Side-chain swaps in a minibinder against a DUF2087 protein

The target, a DUF2087 domain-containing protein: MSTFSRRETIPLAIDDLSGFARALRASLDAPPSHQQMLGLIARAAGYRNYQQLRAQAEPKPKADPKQVARALRHFDEHGRLLRFPGRTAMQALCLASIWARIPPRQVFNEREISARIDLHCAFRDAAQIRRSMVENRMLTRTCDGARYSRIEHRPSPEALALIAALQKL

The starting 70-residue minibinder: SEEFYGYIEFEDEDGNIFYLIPGAGEEGFQSPYIRKNKKKIIAQLEKLAKKTKNPKVKKSYEDDIKILES

The predicted pose of the binder on its target:
Amino acid sequence: MSTFSRRETIPLAIDDLSGFARALRASLDAPPSHQQMLGLIARAAGYRNYQQLRAQAEPKPKADPKQVARALRHFDEHGRLLRFPGRTAMQALCLASIWARIPPRQVFNEREISARIDLHCAFRDAAQIRRSMVENRMLTRTCDGARYSRIEHRPSPEALALIAALQKL
Amino acid sequence: SEEFYGYIEFEDEDGNIFYLIPGAGEEGFQSPYIRKNKKKIIAQLEKLAKKTKNPKVKKSYEDDIKILES
């Protein structure tokens, strides 16, 4: 450890989080429960809760580069969807690129959401795409069809890779 | 050894979770709601930029920070 006047950061790696929580609890009078301690540690480490910390520690599936490359063929040089693919897996991946470009936490009427979809398509059939996004649980719609909003979900590794590739166009 | 493509998982003051994907374009980052929360989002982008070794991905995160700061 340096005694310089410069600020230093001391990294700490914890190999066994449950064991770490148990040791902390053992050192306290009237400690919180094990689950509460895990939550405190997760929030102190910058996570929302223990579930988020645990999800980040697990190995993530890697993007299938063949699936990403196949999806890219449906986009033009400007990153707009040229045509809607016929296969369900390709549909979902292409829709994810449009979903990522819709602002979260905003309510749109049908005309507004269709106009936003049209920005990212080289064809004029926003109704098909809008309907497919509802079916794929990427948009929610009120029963009367008057209001739409983006359904929040964790993006797939392929969707993230596709969007990164479209950015380079 | 593989490219890591990050995303922003952000919890607002009401406990609602939303996701932003760096590199998806300016439109999502320019919304009034996103810009209202820009400090928290920039902090996440900075963390992602420090974690990645891929310079193109790192630049993508830095470009999104510029959008939020503009």

The binder presents two strands and their neighbouring loops to a site with nonpolar and charged parts. The target's W99, A100, P155, L160 and I163 form a hydrophobic patch, its R150 and E152 offer hydrogen bonds to the binder's backbone, and its P103, P104 and R105 form a loop alongside. All structures and outcomes here are computed, and none has been measured.

Each candidate is made from, and compared with, the best design so far, called the reference. Swaps are always in the binder, and the residues they touch belong to the target.

The first candidate combines Y33->D and K56->D, one in each binder helix. Y33 rests against the target's R105, while K56 only grazes K168. The pair is predicted to bind far worse, and no reliable pose emerges. Acidic side chains might seem to suit these basic partners, but aspartate probably cannot replace the broad face of a tyrosine ring. Either swap could be responsible.

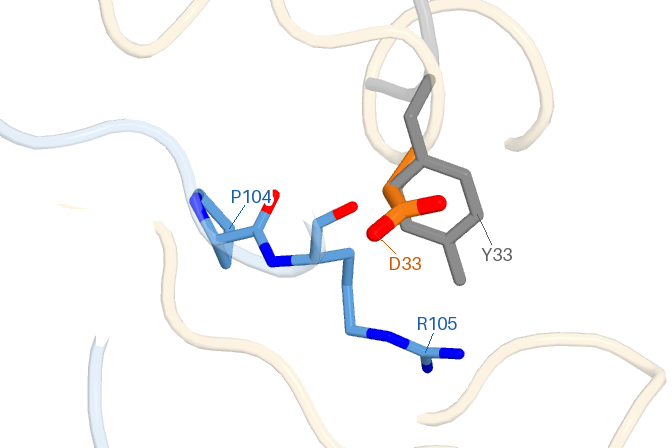
Y33->D near target P104 and R105, overlaid on the reference pose, with the old side chain gray, the new one orange and target residues blue. These views use one predicted model apiece and draw its polar contacts as dashes; the text follows the consensus of the predictions, so the two can differ.

Next is Y19->N, in the second strand. Y19 makes backbone hydrogen bonds to the target's R150 and E152 and lies against E152, H153 and R154. This candidate is a much poorer predicted binder, with no trustworthy placement. Asparagine has the same backbone groups, so the likely problem is the loss of a large ring that holds the strand in position.

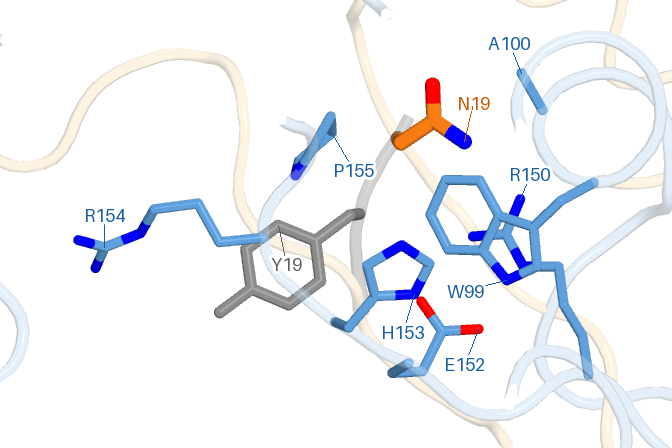
Y19->N overlaid on the reference pose, beside target R150 and E152 to P155.

G6->D and G28->A give side chains to two loop glycines. G6 just reaches the target's L160, and G28 brushes R101 and P103. Together the swaps are expected to enhance affinity, and this candidate becomes the reference. D6 forms a salt bridge with K60, and A28 packs against R101. The binder's E9 and E11 also gain hydrogen bonds, to the target's S18 and H34. Charge pairing, extra packing and stiffer loops could all contribute.

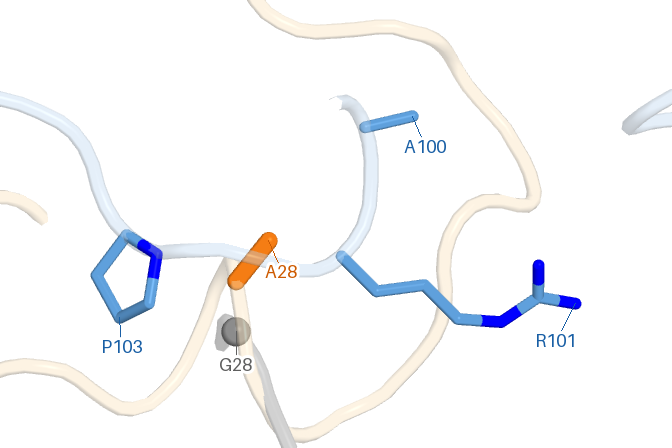
G28->A beside target A100, R101 and P103.

Y7->V and I21->Q alter two loop residues. Y7 covers the target's R154, P155 and L160, and I21 sits among W99, A100, P155, L160 and I163. The result is predicted to bind much more weakly. V7 no longer reaches L160, and Q21 retains only I163. A smaller side chain and a polar amide probably leave the hydrophobic patch poorly covered, though their effects cannot be separated.

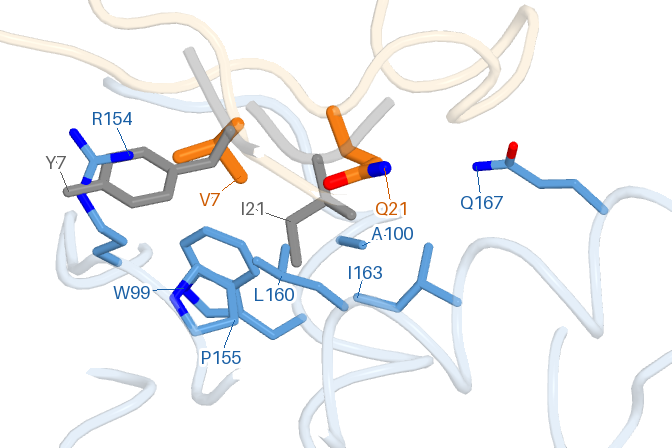
I21->Q and Y7->V with target W99, A100, R154, P155, L160 and I163.

E11->K reverses a charge in the first strand, where E11 touches the target's H34 and hydrogen-bonds to the backbone of H34 and Q35. The swap is predicted to be harmless but brings no gain, so the reference stays. K11 finds no lasting partner, and the binder's E9 loses its bond to S18. These polar contacts apparently contribute little, perhaps because water competes well for them.

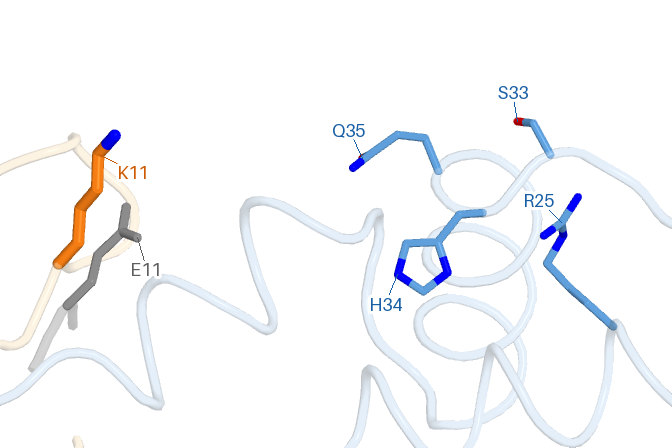
E11->K near target R25, S33, H34 and Q35.

Another candidate pairs I21->T with I34->K. I21 occupies the hydrophobic patch, and I34, in the first helix, leans on the target's P104. This is expected to reduce affinity sharply, and the binder has no dependable pose. Both swaps put polar groups against nonpolar surfaces, which plausibly costs hydration without supplying a bonding partner.

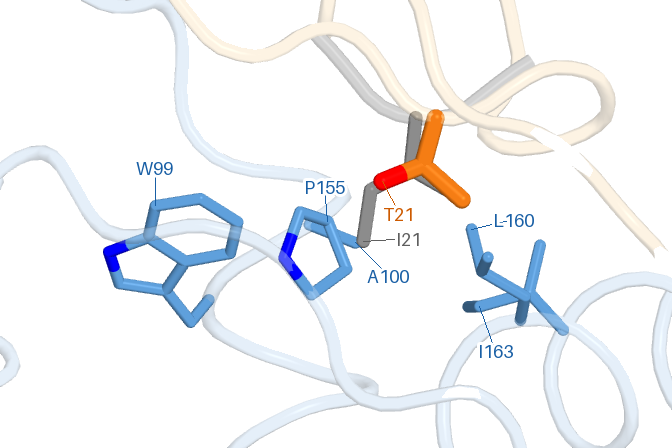
I21->T among target W99, A100, P155, L160 and I163.

Q30->K changes a loop residue and L48->F a residue in the first helix, neither in steady contact with the target. The candidate is predicted to bind better and takes over as the reference. K30 and F48 make no steady contact either, so the interface does not explain the gain. An effect on the binder's own fold is possible.

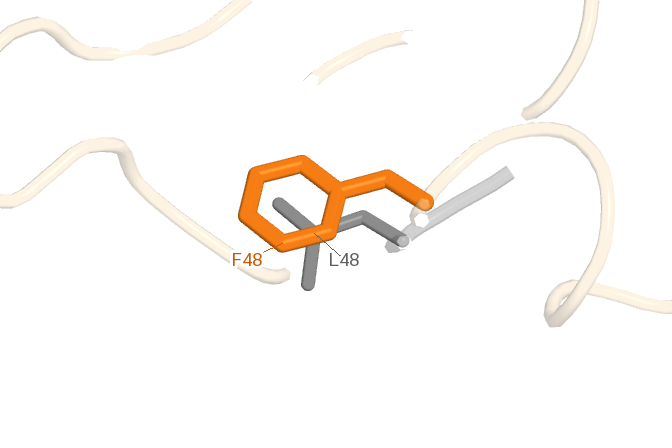
L48->F, with no target residue close enough to be drawn.

E9->V and Y19->I place branched side chains in the strands. E9 now only skims the target's R154, while Y19 keeps its backbone bonds and lies along E152 to P155. Predicted binding is far worse, with no convincing pose. Valine and isoleucine generally suit strands, but isoleucine may be a poor substitute for the flat ring at 19. E9->V could share the blame.

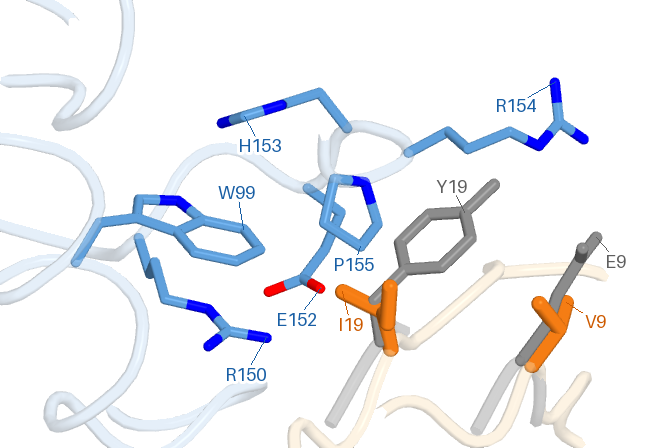
Y19->I and E9->V overlaid on the reference pose, near target R150 and E152 to P155.

Y19->F removes only the hydroxyl from the tyrosine lying along the target's E152 to P155. The candidate is predicted to bind about as well as the reference and is not adopted. F19 preserves both the packing and the backbone bonds to R150 and E152. Set beside the asparagine and isoleucine results, this suggests that the ring matters and the hydroxyl is dispensable.

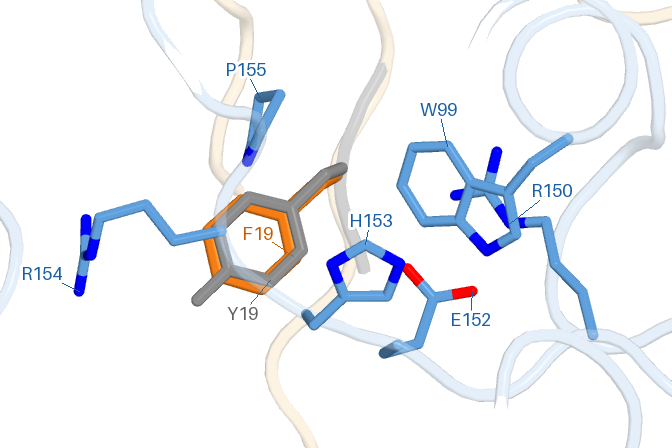
Y19->F beside target R150 and E152 to P155, with the reference overlaid on the new pose.

I21->F introduces a ring where isoleucine currently touches the target's A100, P155, L160 and I163. This single swap is predicted to be very harmful. F21 reaches W99 but loses L160, and the binder's F4, Y5 and Y7 lose packing on K60, A164 and P155, respectively. Hydrophobicity alone seems insufficient here, and the bulkier ring probably displaces the neighbouring parts of the binder.

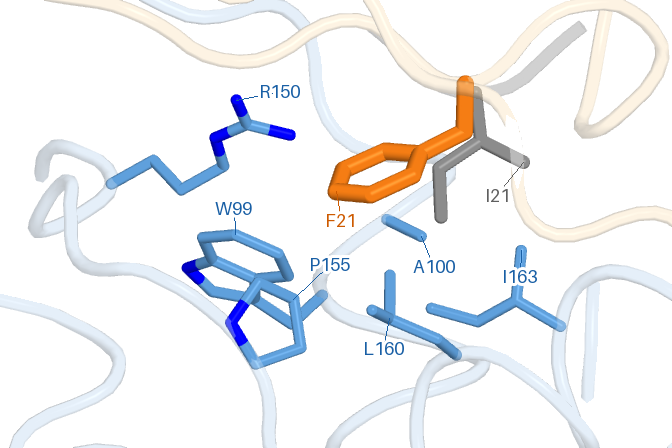
I21->F among target W99, A100, P155, L160 and I163, with the reference overlaid on the new pose.

Y33->W and I34->Y enlarge adjacent helix residues that rest on the target's R105 and P104, respectively. The candidate is a far poorer predicted binder. W33 adds contact with P104 and Y34 with P103, but the pose shifts. The binder's L20 leaves P104, A24 leaves A100, and E27 loses its hydrogen bond to H120. The added bulk seems to buy local contact at the expense of overall fit.

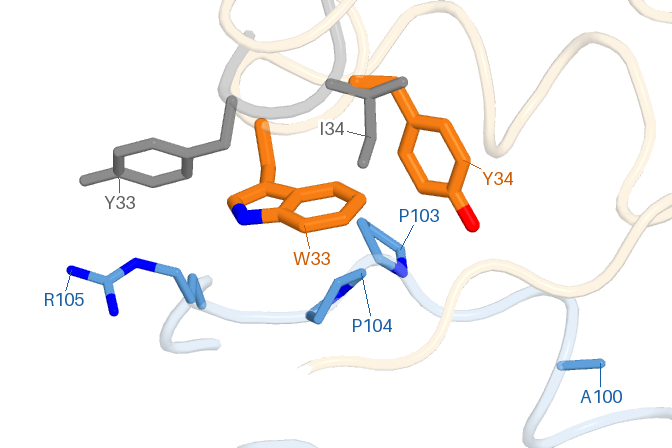
Y33->W and I34->Y beside target P103, P104 and R105, with the reference overlaid on the new pose.

A24->T modestly enlarges a loop residue that touches the target's A100. Expected affinity is essentially unchanged, and the swap is not kept. T24 also reaches R101, which gains a salt bridge with the binder's E27, while the binder's S60 loses its hydrogen bond to Q167. The gains and losses may simply cancel.

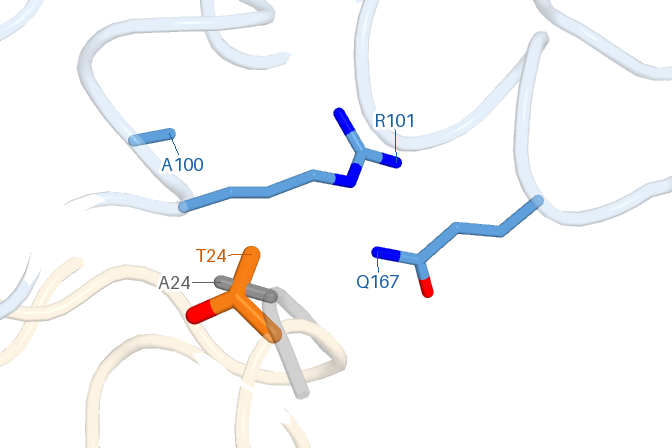
A24->T near target A100, R101 and Q167, with the reference overlaid on the new pose.

Y5->S and I21->P come together. Y5 lies on the target's helical A161 and A164, and I21 sits in the hydrophobic patch. The pair is predicted to bind more weakly. S5 trades its packing for a backbone hydrogen bond to R154, and the binder's Y7 loses its hold on that arginine. P21 touches W99, L160 and I163 but gives up A100 and P155. Proline remains nonpolar, yet it may fill the space less well or bend the loop.

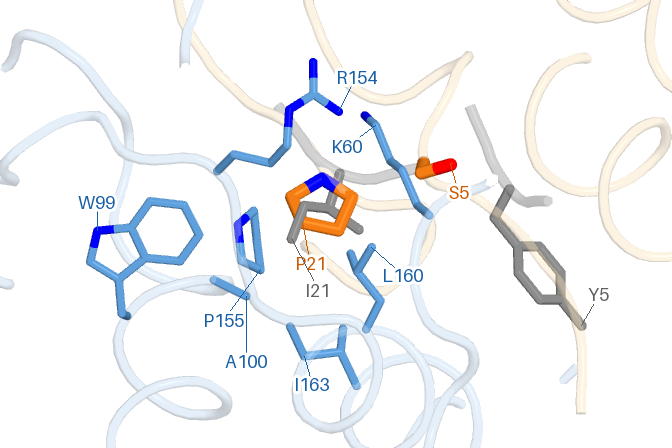
I21->P and Y5->S with target W99, A100, R154, P155, L160 and I163, with the reference overlaid on the new pose.

F18->N replaces a second-strand ring that packs against the target's P104 and E152. The swap is predicted to be helpful, and the candidate becomes the reference. N18 keeps contact with P104, and it packs on and hydrogen-bonds to R105. Elsewhere, the binder's E9 gains a salt bridge with R48. An amide probably suits this charged neighbourhood because it can make a hydrogen bond that phenylalanine's ring cannot.

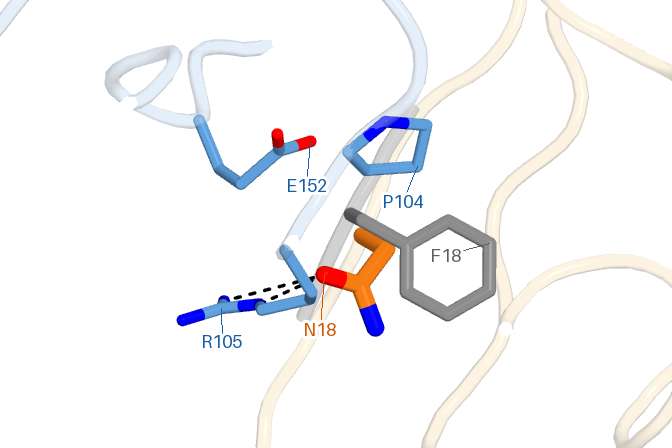
F18->N beside target P104, R105 and E152, with the reference overlaid on the new pose.

F4->W and S31->W put tryptophans in two loops. F4 touches the target's A63 and A161, and S31 touches P103. The candidate is predicted to bind neither better nor worse, leaving the reference in place. W4 adds K62 and L160, and W31 spreads along R101 to P104. However, the binder's Y5, N18 and Y19 each lose some packing, which may offset the new surface.

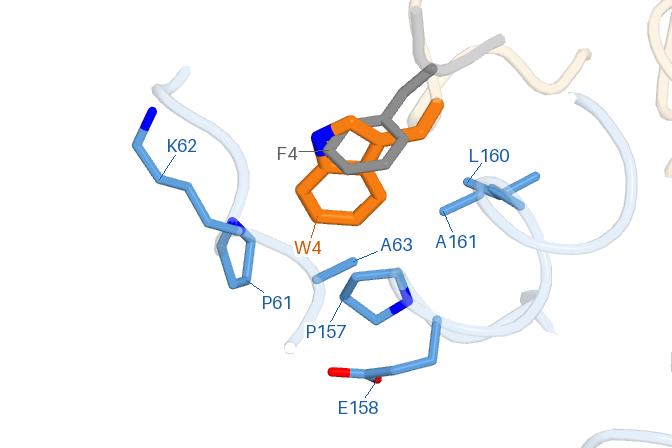
F4->W near target K62, A63, L160 and A161.

Y5->S returns, this time with A28->L. Y5 now lies against the target's I163, A164 and L169, and A28 against R101. Predicted affinity stays about level, so neither swap is retained. S5 only brushes K60 and L160, and L28 moves onto P103. The ring at 5 thus looks expendable. That hints that proline caused the earlier loss, although the reference and the accompanying swap both differ.

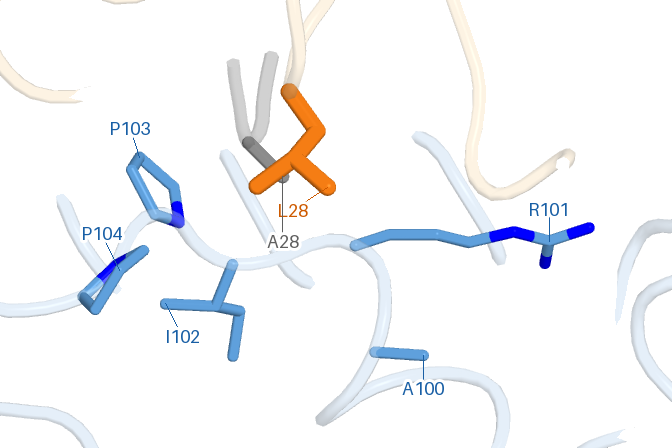
A28->L beside target A100 to P104.

N16->Y and I21->W add aromatic bulk where N16 meets the target's R105 and I21 fills the hydrophobic patch. The combination is expected to reduce affinity greatly. The binder adopts a different pose, with Y16 on Q35 and Y50 and W21 scarcely reaching E152. As with phenylalanine, a ring at 21 probably does not fit, though N16->Y may contribute.

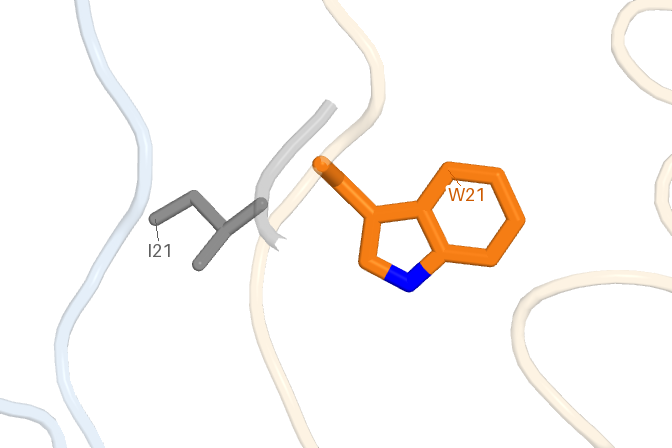
I21->W, with the reference overlaid on the new pose and no target residue close enough to be drawn.

P22->R changes the loop residue following I21, a proline in only glancing contact with the target's I163. This candidate is predicted to bind much worse. R22 just reaches Q167, and the pose shifts, taking the binder's F4 off A161 and Y5 off I163 and A164. New salt bridges from the binder's E9 to R154 and E27 to R116 do not compensate. Proline probably serves to shape the loop around I21.

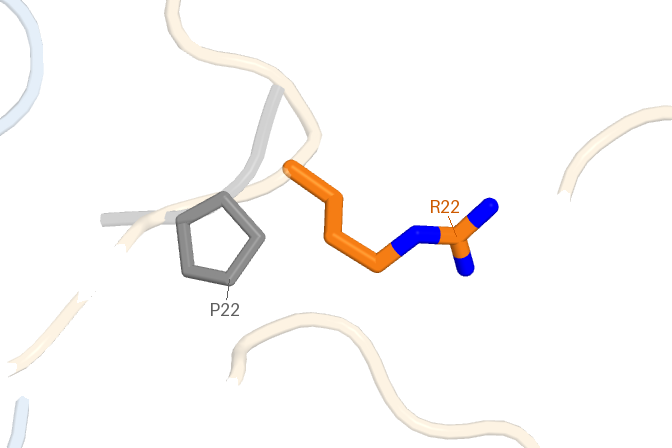
P22->R, with no target residue close enough to be drawn.

The best design carries G6->D, G28->A, Q30->K, L48->F and F18->N. It is predicted to bind far more tightly than the start, with a confidently modelled interface in which F48 now touches the target's Q56.

Its sequence: SEEFYDYIEFEDEDGNINYLIPGAGEEAFKSPYIRKNKKKIIAQLEKFAKKTKNPKVKKSYEDDIKILES

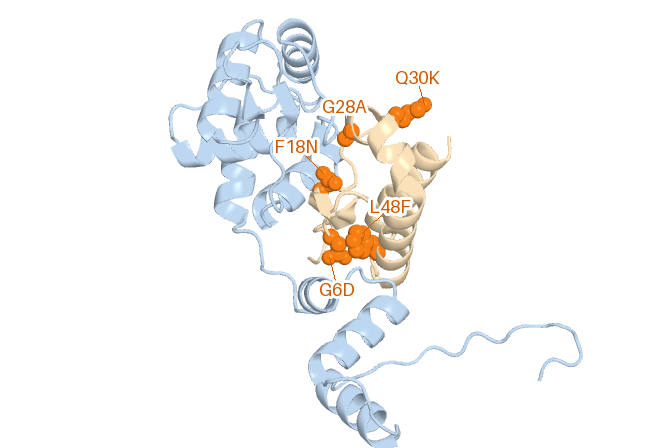
The final complex, with the target pale blue, the binder pale orange and the side chains that differ from the start shown as orange spheres.

The predictions favor a binder anchored by positions 19 and 21. Position 19 wants tyrosine or phenylalanine along the target's E152 to P155, with backbone hydrogen bonds to R150 and E152. Position 21 wants isoleucine in the patch formed by W99, A100, P155, L160 and I163, followed by proline at 22. Every candidate that replaced I21 is a poorer predicted binder, although only phenylalanine was tried alone.

Around this core, the predictions favor asparagine at 18 to hydrogen-bond with the target's R105. On evidence from paired swaps, they also favor aspartate at 6 facing K60, alanine at 28 against R101, and keeping the binder's Y7, Y33 and I34. K30 and F48 are retained without a clear explanation, while positions 4, 5, 11, 24 and 31 appear tolerant. The changes to avoid are losing the ring at 19, placing polar or bulky groups at 21, and adding charge or bulk at 33 and 34. Extra contacts are not enough when they disturb the fit elsewhere.